# Designing a minibinder for ribosomal protein bL9

The target is the bacterial large ribosomal subunit protein bL9.

Target sequence: MKVILLEPLENLGDVGQVVDVKPGYARNYLLPRGLAVLATESNLKALEARIRAQAKRLAERKAEAERLKEILENLTLTIPVRAGETKIYGSVTAKDIAEALSRQHGVTIDPKRLALEKPIKELGEYVLTYKPHPEVPIQLKVSVVAQE

Starting binder sequence: SSELYEEQVAETREVIKDDPELQRILERLVKKRRGKLNPEQEVKFGLFLFVIFQIMAEQRAAAAQ

Here is the predicted structure of the unmutated complex.
């Protein structure tokens, strides 16, 4: 009987290894204790296919983030706002930045992944970190200027 | 690397949020491997955890019907 180990077991194997064991050992010890999962031909094919699909999805997410990085780090987003001398009337939020990117450059970002702890309340230039992927940090340049 | 692994573990926790036994098994595995894997190994382990717990959750749900 083949099983996939969930824990390293002495003289049997390490986590994720498929091992062939006596059926009684699997049914009476490994499976009930959550030390292994049944490795049928169907489960092994499903496991392999799902791992391949998940790895592909993660690779595609990273590749898309890298393309976005090239676009975003070669632009500066200008946001005109109503303002006094230095302070603006209202604020610029991560959502406002995302909407401005979509409107001005046709680029979609997730505002939840933009590092902006507090809304911007003053005119100036800002460099914000956008992380569409954990391994792909993007430095987004935002220029908040007085509207005429 | 480490942030991608942590995301995979978090997604796995969500998949099994309604299964205390699977939660206990997951946390035991994560704790045993803490600090023992290089970044490449962590990515592979995170993929394995997500997939295997998804399969286990599906099997346990089917058995309960």
């Amino acid at each position: 009987m083949k099983v996939i180990l969930l824990e390293p077991l002495e003289n049997l194997g390490d986590v994720g290894q498929v091992v062939d064991v006596k059926p009684g050992y699997a049914r009476n010890y490994l499976l009930p204790r959550g030390l292994a999962v049944l490795a049928t031909e169907s489960n092994l094919k499903a496991l392999e296919a799902r791992i391949r699909a998940q790895a592909k999805r993660l690779a595609e997410r990273k590749a898309e983030a890298e393309r976005l990085k090239e676009i975003l780090e070669n632009l500066t987003l200008t946001i005109p706002v109503r303002a006094g001398e230095t302070k603006i009337y209202g604020s610029v939020t991560a959502k406002d930045i995302a909407e401005a990117l979509s409107r001005q450059h046709g680029v979609t970002i997730d505002p939840k992944r933009l590092a902006l702890e507090k809304p911007i309340k003053e005119l100036g230039e800002y460099v914000l970190t956008y992380k569409p992927h954990p391994e792909v940090p993007i430095q987004l340049k935002v220029s908040v200027v007085a509207q005429e | 690397s480490s942030e991608l692994y942590e995301e995979q573990v978090a997604e796995t926790r969500e998949v099994i949020k309604d299964d205390p036994e699977l939660q206990r098994i997951l946390e035991r595995l994560v704790k045993k491997r803490r600090g023992k894997l290089n970044p490449e190994q962590e990515v592979k382990f995170g993929l394995f955890l997500f997939v295997i717990f998804q399969i286990m959750a599906e099997q346990r749900a089917a058995a309960a019907q």

All structures and mutation effects described here are computed predictions, not measurements.

1. Glu58, on the binder's third helix, forms a salt bridge with target Arg50. Is the Glu58Asp variant predicted to bind more strongly or more weakly than the starting design? More weakly, so the start remains the running best. Asp58 hardly reaches Arg50. It keeps the negative charge but is one carbon shorter, which suggests that the bridge depends on reach.

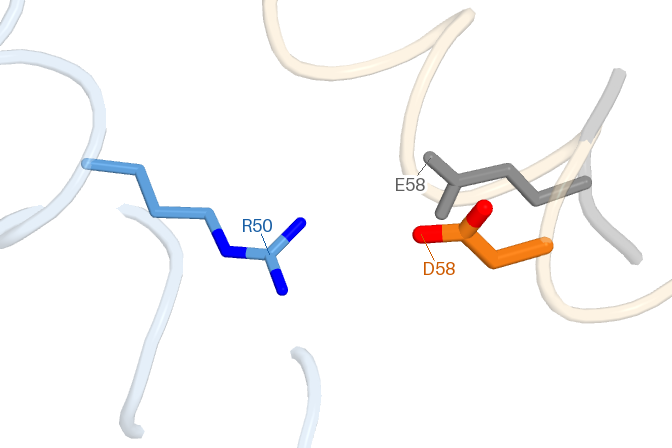
Glu58Asp beside target Arg50, with the old side chain in gray, the new one in orange and the target in blue. These views use one predicted model apiece and draw its polar contacts as dashes; a bond that most other predictions lack is treated as absent in the text.

2. Leu29, on the binder's second helix, rests against target Leu6 and Glu7. How would you classify the effect of Leu29Ile on predicted affinity: enhancing, neutral or detrimental? Enhancing, and this variant becomes the running best. Ile29 lies against target Leu6 and gains no new partner, so the contacts do not explain the improvement. Its different branching may simply suit that hydrophobic spot.

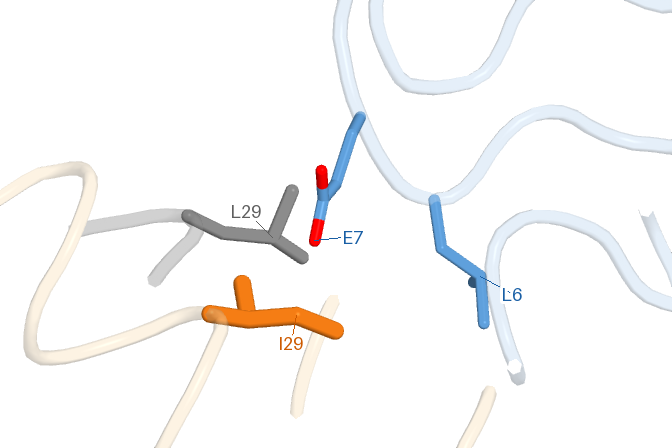
Leu29Ile with target Leu6 and Glu7.

3. Consider Leu47Ile, on the binder's third helix, where the leucine meets Gln54, Ala55 and Leu58 of a target helix. Does it raise, lower or preserve predicted binding? It raises it, and the mutation joins Leu29Ile in the running best. Ile47 keeps those neighbors and also reaches target Ile51. The two side chains are similarly hydrophobic, so shape is the likely difference, though the added contact need not be the cause.

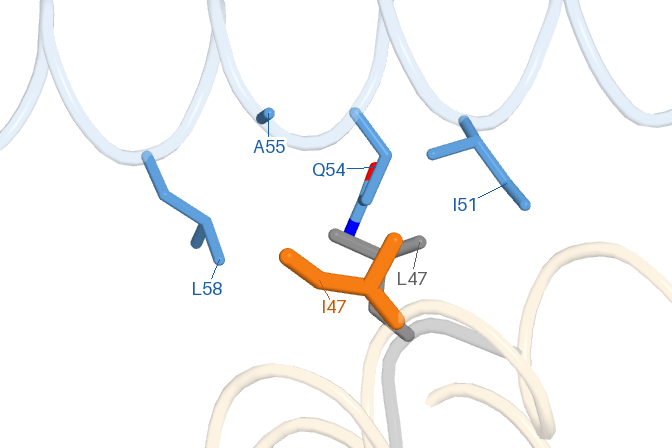
Leu47Ile with target Ile51, Gln54, Ala55 and Leu58.

4. Binder Ile47 now sits among target Ile51, Gln54, Ala55 and Leu58. What does Ile47His do to modelled binding? It impairs it severely, and isoleucine stays. His47 retains only target Gln54 and Leu58, and elsewhere binder Met56 loses touch with target Leu6. A flat, polar ring is probably a poor match for this largely aliphatic surface.

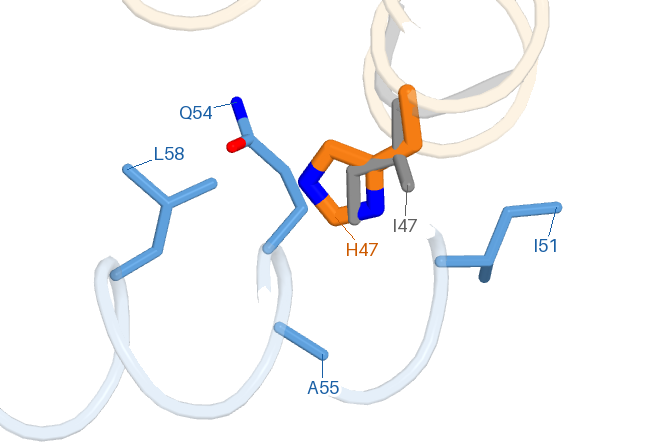
Ile47His with target Ile51, Gln54, Ala55 and Leu58.

5. Binder Glu58 still pairs with target Arg50. What would you expect from Glu58Asn? Expect much weaker binding, so the glutamate is kept. Asn58 makes only glancing contact with the arginine. It is as short as aspartate and also uncharged, so it plausibly gives up both the reach and the attraction behind the salt bridge.

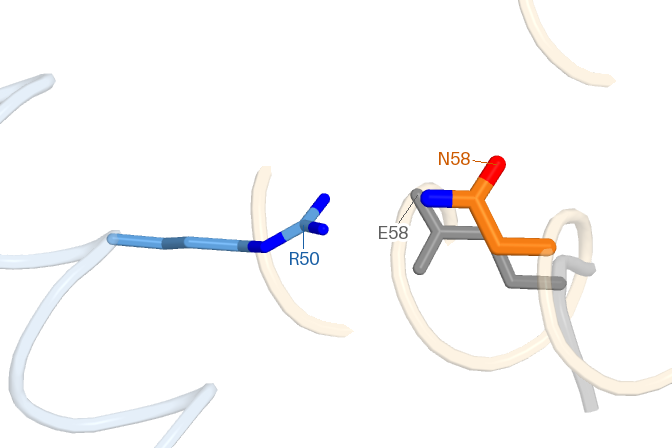
Glu58Asn with target Arg50.

6. Binder Ile29 leans on Leu6 in a target loop. Is the Ile29Lys variant a stronger or weaker binder than the running best? Weaker, by prediction, and it is set aside. Lys29 still touches target Leu6, forms a salt bridge with target Glu7 and hydrogen bonds to the backbone of target Gly34. However, binder Arg28 loses its own bond to Gly34, and target Leu47 trades its contact with binder Phe48 for one with binder Ile52. The new polar links may not repay the cost of placing a charge beside a hydrophobic residue.

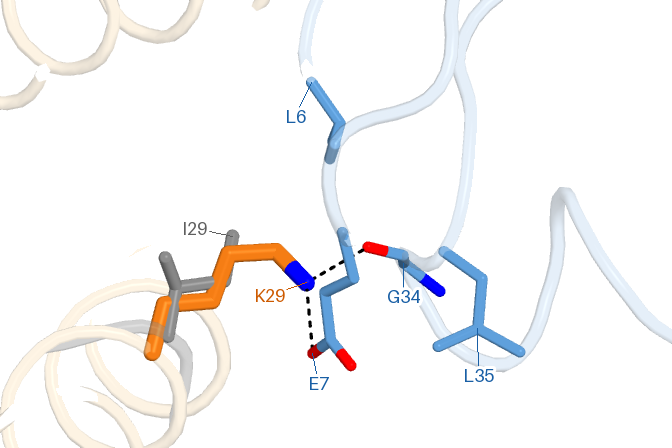
Ile29Lys with target Leu6, Glu7, Gly34 and Leu35.

7. Val51, on the binder's third helix, nestles against target Leu47, Arg50 and Ile51. Is Val51Met enhancing, neutral or detrimental for computed affinity? Strongly detrimental, and the running best stands. The variant cannot be placed reliably on the target, so there are no new contacts to interpret. One reasonable guess is that methionine is too long for the space between the helices.

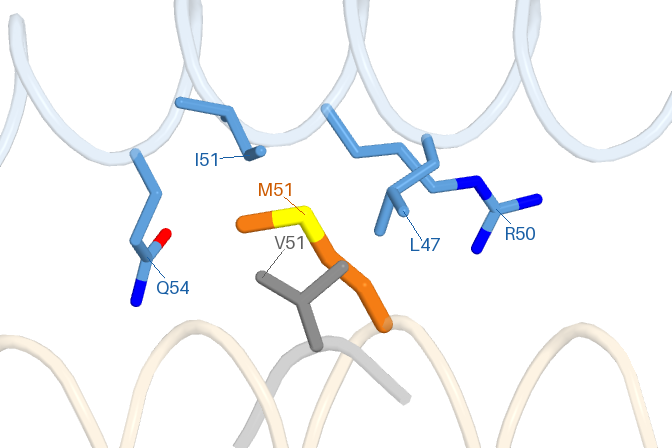
Val51Met with target Leu47, Arg50, Ile51 and Gln54.

8. Consider Leu4Tyr, on the binder's first helix, where the leucine touches target Leu58 and Pro134. Does it raise, lower or preserve modelled binding? It lowers it sharply, so leucine remains. Tyr4 keeps target Pro134 and meets target Arg61 and His133, but leaves Leu58. The larger ring seems unable to sit where the compact leucine does, and its new neighbors apparently do not compensate.

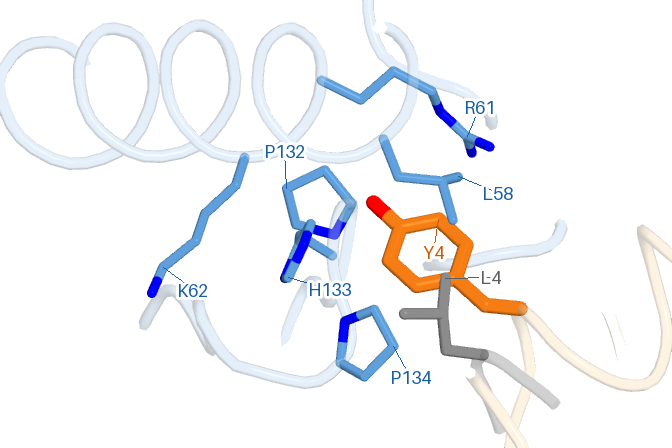
Leu4Tyr with target Leu58, Arg61, His133 and Pro134.

9. Lys32, on the binder's second helix, lies along target Glu7 and forms a salt bridge with it. What does Lys32Arg do to predicted binding? It leaves it essentially unchanged, and lysine is retained. Arg32 makes the same contact and the same bridge, suggesting that either long, positive side chain can serve this acidic loop residue.

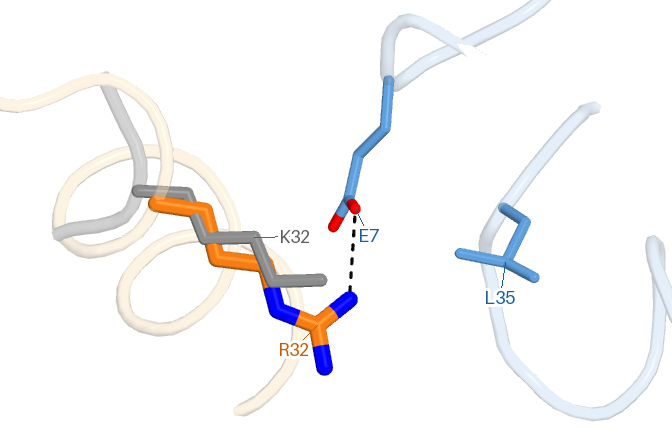
Lys32Arg with target Glu7 and Leu35.

10. Glu11, on the binder's first helix, makes a salt bridge with target Arg57. What would you expect if Glu11Gln were applied? Expect roughly unchanged binding, with the running best staying as it is. Gln11 loses the bridge and only brushes target Gln54, while binder Ile52 picks up target Leu47. This bridge may contribute little, as often happens when water competes for the charges, or the gain elsewhere may offset its loss.

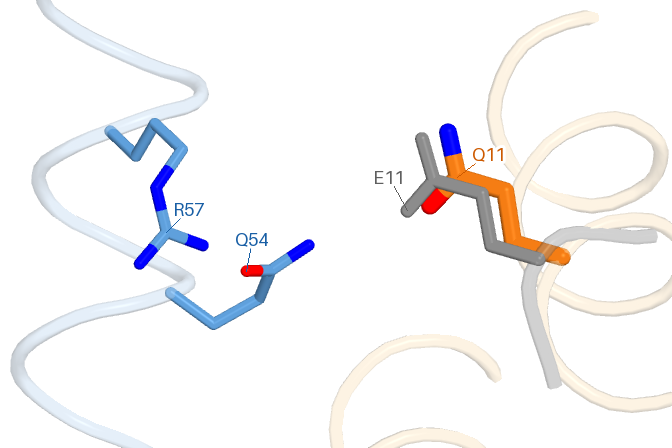
Glu11Gln with target Gln54 and Arg57.

11. Binder Val51 still faces target Leu47, Arg50 and Ile51. Is the Val51Leu variant predicted to be a stronger or weaker binder than the running best? Far weaker, and it is not carried forward. As with methionine, no trustworthy bound arrangement emerges. Leucine is hydrophobic like valine and just one carbon larger, so crowding is the likely problem.

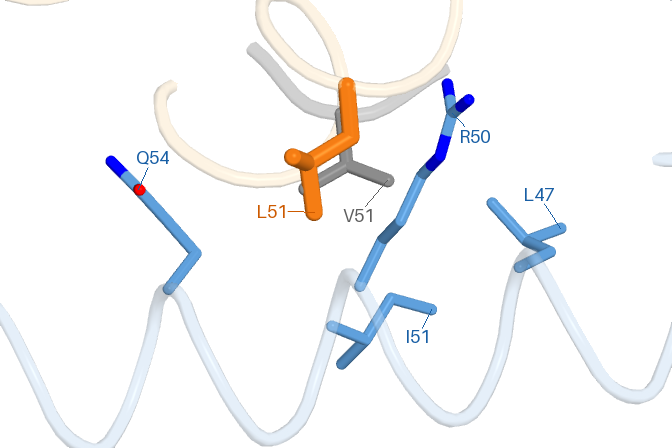
Val51Leu with target Leu47, Arg50, Ile51 and Gln54.

12. Binder Ile47 contacts target Ile51, Gln54, Ala55 and Leu58. Would you class the effect of Ile47Met on predicted affinity as enhancing, neutral or detrimental? Neutral, so isoleucine stays. Met47 keeps all of these except Ile51, and binder Gln8 loses its hydrogen bond to target Gln54. Leucine has the same partners as methionine yet falls below isoleucine, so contacts alone do not explain the order. Perhaps the flexible methionine adapts better to the surface.

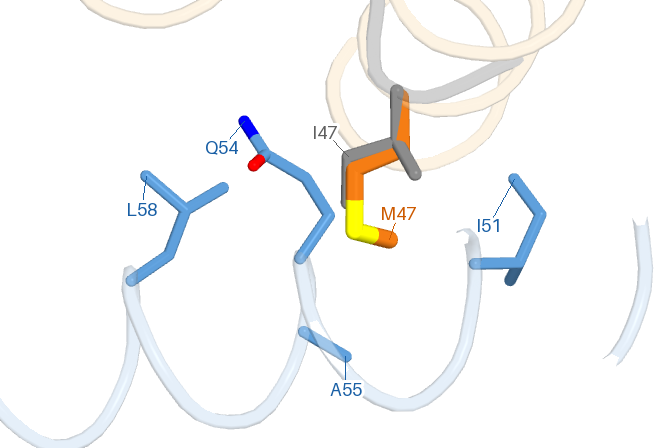
Ile47Met with target Ile51, Gln54, Ala55 and Leu58.

13. Consider Phe50His, on the binder's third helix, where the phenyl ring lies against target Gln54. Does it raise, lower or preserve computed binding? It preserves it, and the running best keeps phenylalanine. His50 rests on the same glutamine. Because that partner is polar, a smaller and more polar ring can probably cover it about as well.

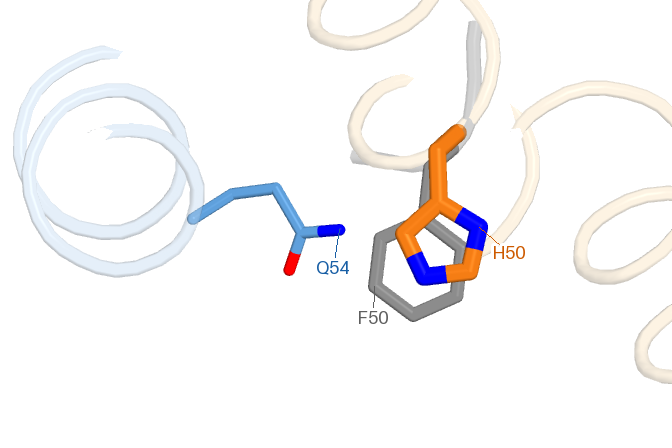
Phe50His with target Gln54.

14. Binder Lys32 still holds its salt bridge with target Glu7. What does Lys32Gln do to binding? It is predicted to impair it, and the mutation is dropped. Gln32 only grazes target Glu7 and Pro8. Elsewhere, binder Phe48 parts from target Leu47, and binder Ile55 from target Ala46. Since arginine is tolerated here and neutral glutamine is not, the positive charge appears to be what matters.

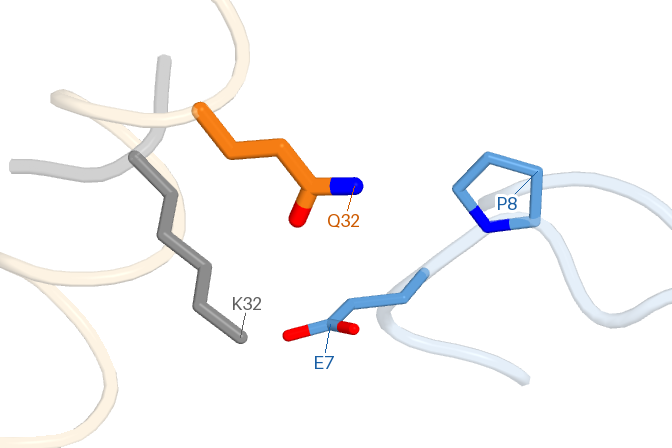
Lys32Gln with target Glu7 and Pro8.

15. Binder Val51 remains in contact with target Leu47, Arg50 and Ile51. What would you expect from Val51Ala? Expect stronger binding, probably, and this variant becomes the running best. Ala51 keeps target Arg50 and Ile51, while binder Ile52 takes over the contact with target Leu47 and binder Gln54 meets Arg50. Binder Gln8 loses its hydrogen bond to target Gln54, and binder Lys32 sits less snugly on target Glu7 but keeps its bridge. Given the results with methionine and leucine, a smaller residue likely lets the helices settle together more comfortably.

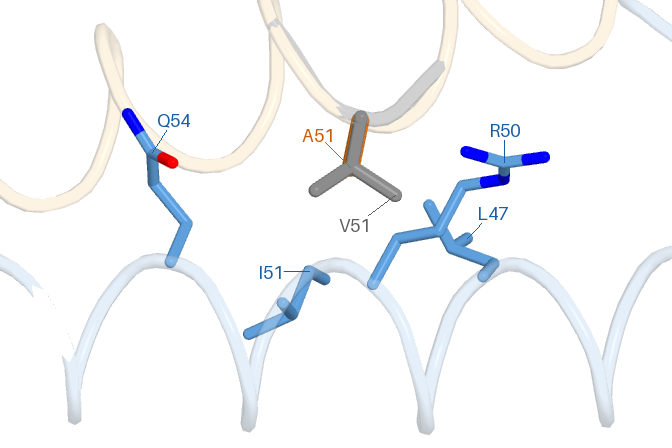
Val51Ala with target Leu47, Arg50, Ile51 and Gln54.

16. Phe48, on the binder's third helix, is surrounded by target Ile4, Leu6, Val15, Gly16 and Leu47. Is the Phe48Gln variant a stronger or weaker binder than the running best? Much weaker in the prediction, so phenylalanine stays. Gln48 merely skims target Val15 and Ile51. Binder Arg28 loses its bond to target Gly34 and binder Ile29 loses a contact with target Glu7, although binder Gln8 regains its bond to target Gln54. A polar amide presumably cannot fill this hydrophobic patch as the ring does.

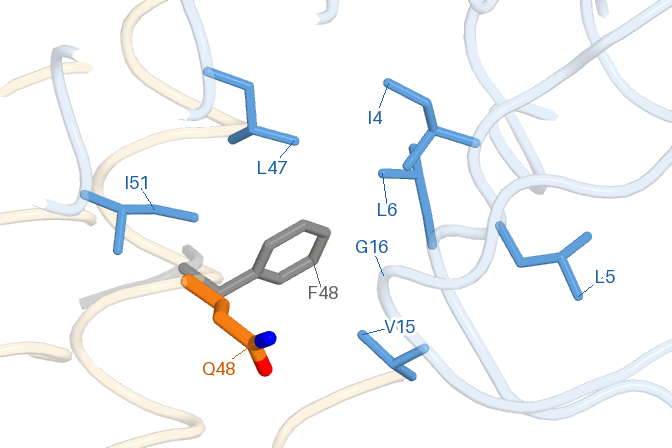
Phe48Gln with target Ile4, Leu6, Val15, Gly16, Leu47 and Ile51.

17. Gln59, on the binder's third helix, hydrogen bonds to target Asn43. Is Gln59Glu enhancing, neutral or detrimental for modelled affinity? Neutral, and glutamine is kept. Glu59 maintains the bond, and binder Glu11 gains one to target Gln54. Both side chains have similar length and can accept a hydrogen bond from asparagine, which may be why the added charge matters little.

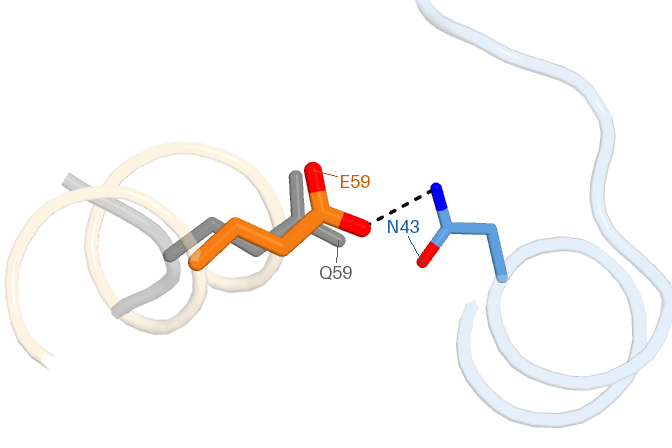
Gln59Glu with target Asn43.

The best design overall is Leu29Ile+Leu47Ile+Val51Ala, which has a confidently modelled interface and is predicted to bind far better than the start.

Final binder sequence: SSELYEEQVAETREVIKDDPELQRILERIVKKRRGKLNPEQEVKFGIFLFAIFQIMAEQRAAAAQ

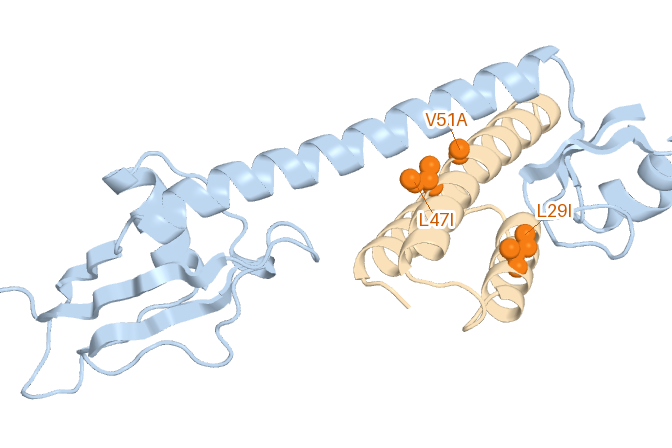
The final complex, with the target in pale blue, the binder in pale orange and the side chains of Leu29Ile+Leu47Ile+Val51Ala as orange spheres.

The predictions favor a binder whose third helix presents a closely fitted hydrophobic face. On that helix, this means the large nonpolar ring of Phe48 against the patch around target Leu6 and Val15, isoleucine or methionine at position 47, and a small alanine at position 51. Binder Ile52, Ile55 and Met56 complete the face, though no variant tests them. On the binder's other helices, Ile29 suits target Leu6, and Leu4 is preferred to tyrosine beside target Pro134.

Around this core, the predictions favor long, complementary charges: glutamate at binder position 58 for target Arg50, and lysine or arginine at binder position 32 for target Glu7. Binder positions 11, 50 and 59 each tolerate the one similar residue tried. The changes to avoid in the binder are added bulk at 51 or 4, polar or charged residues at 29, 47 and 48, a shorter side chain at 58, and loss of the positive charge at 32.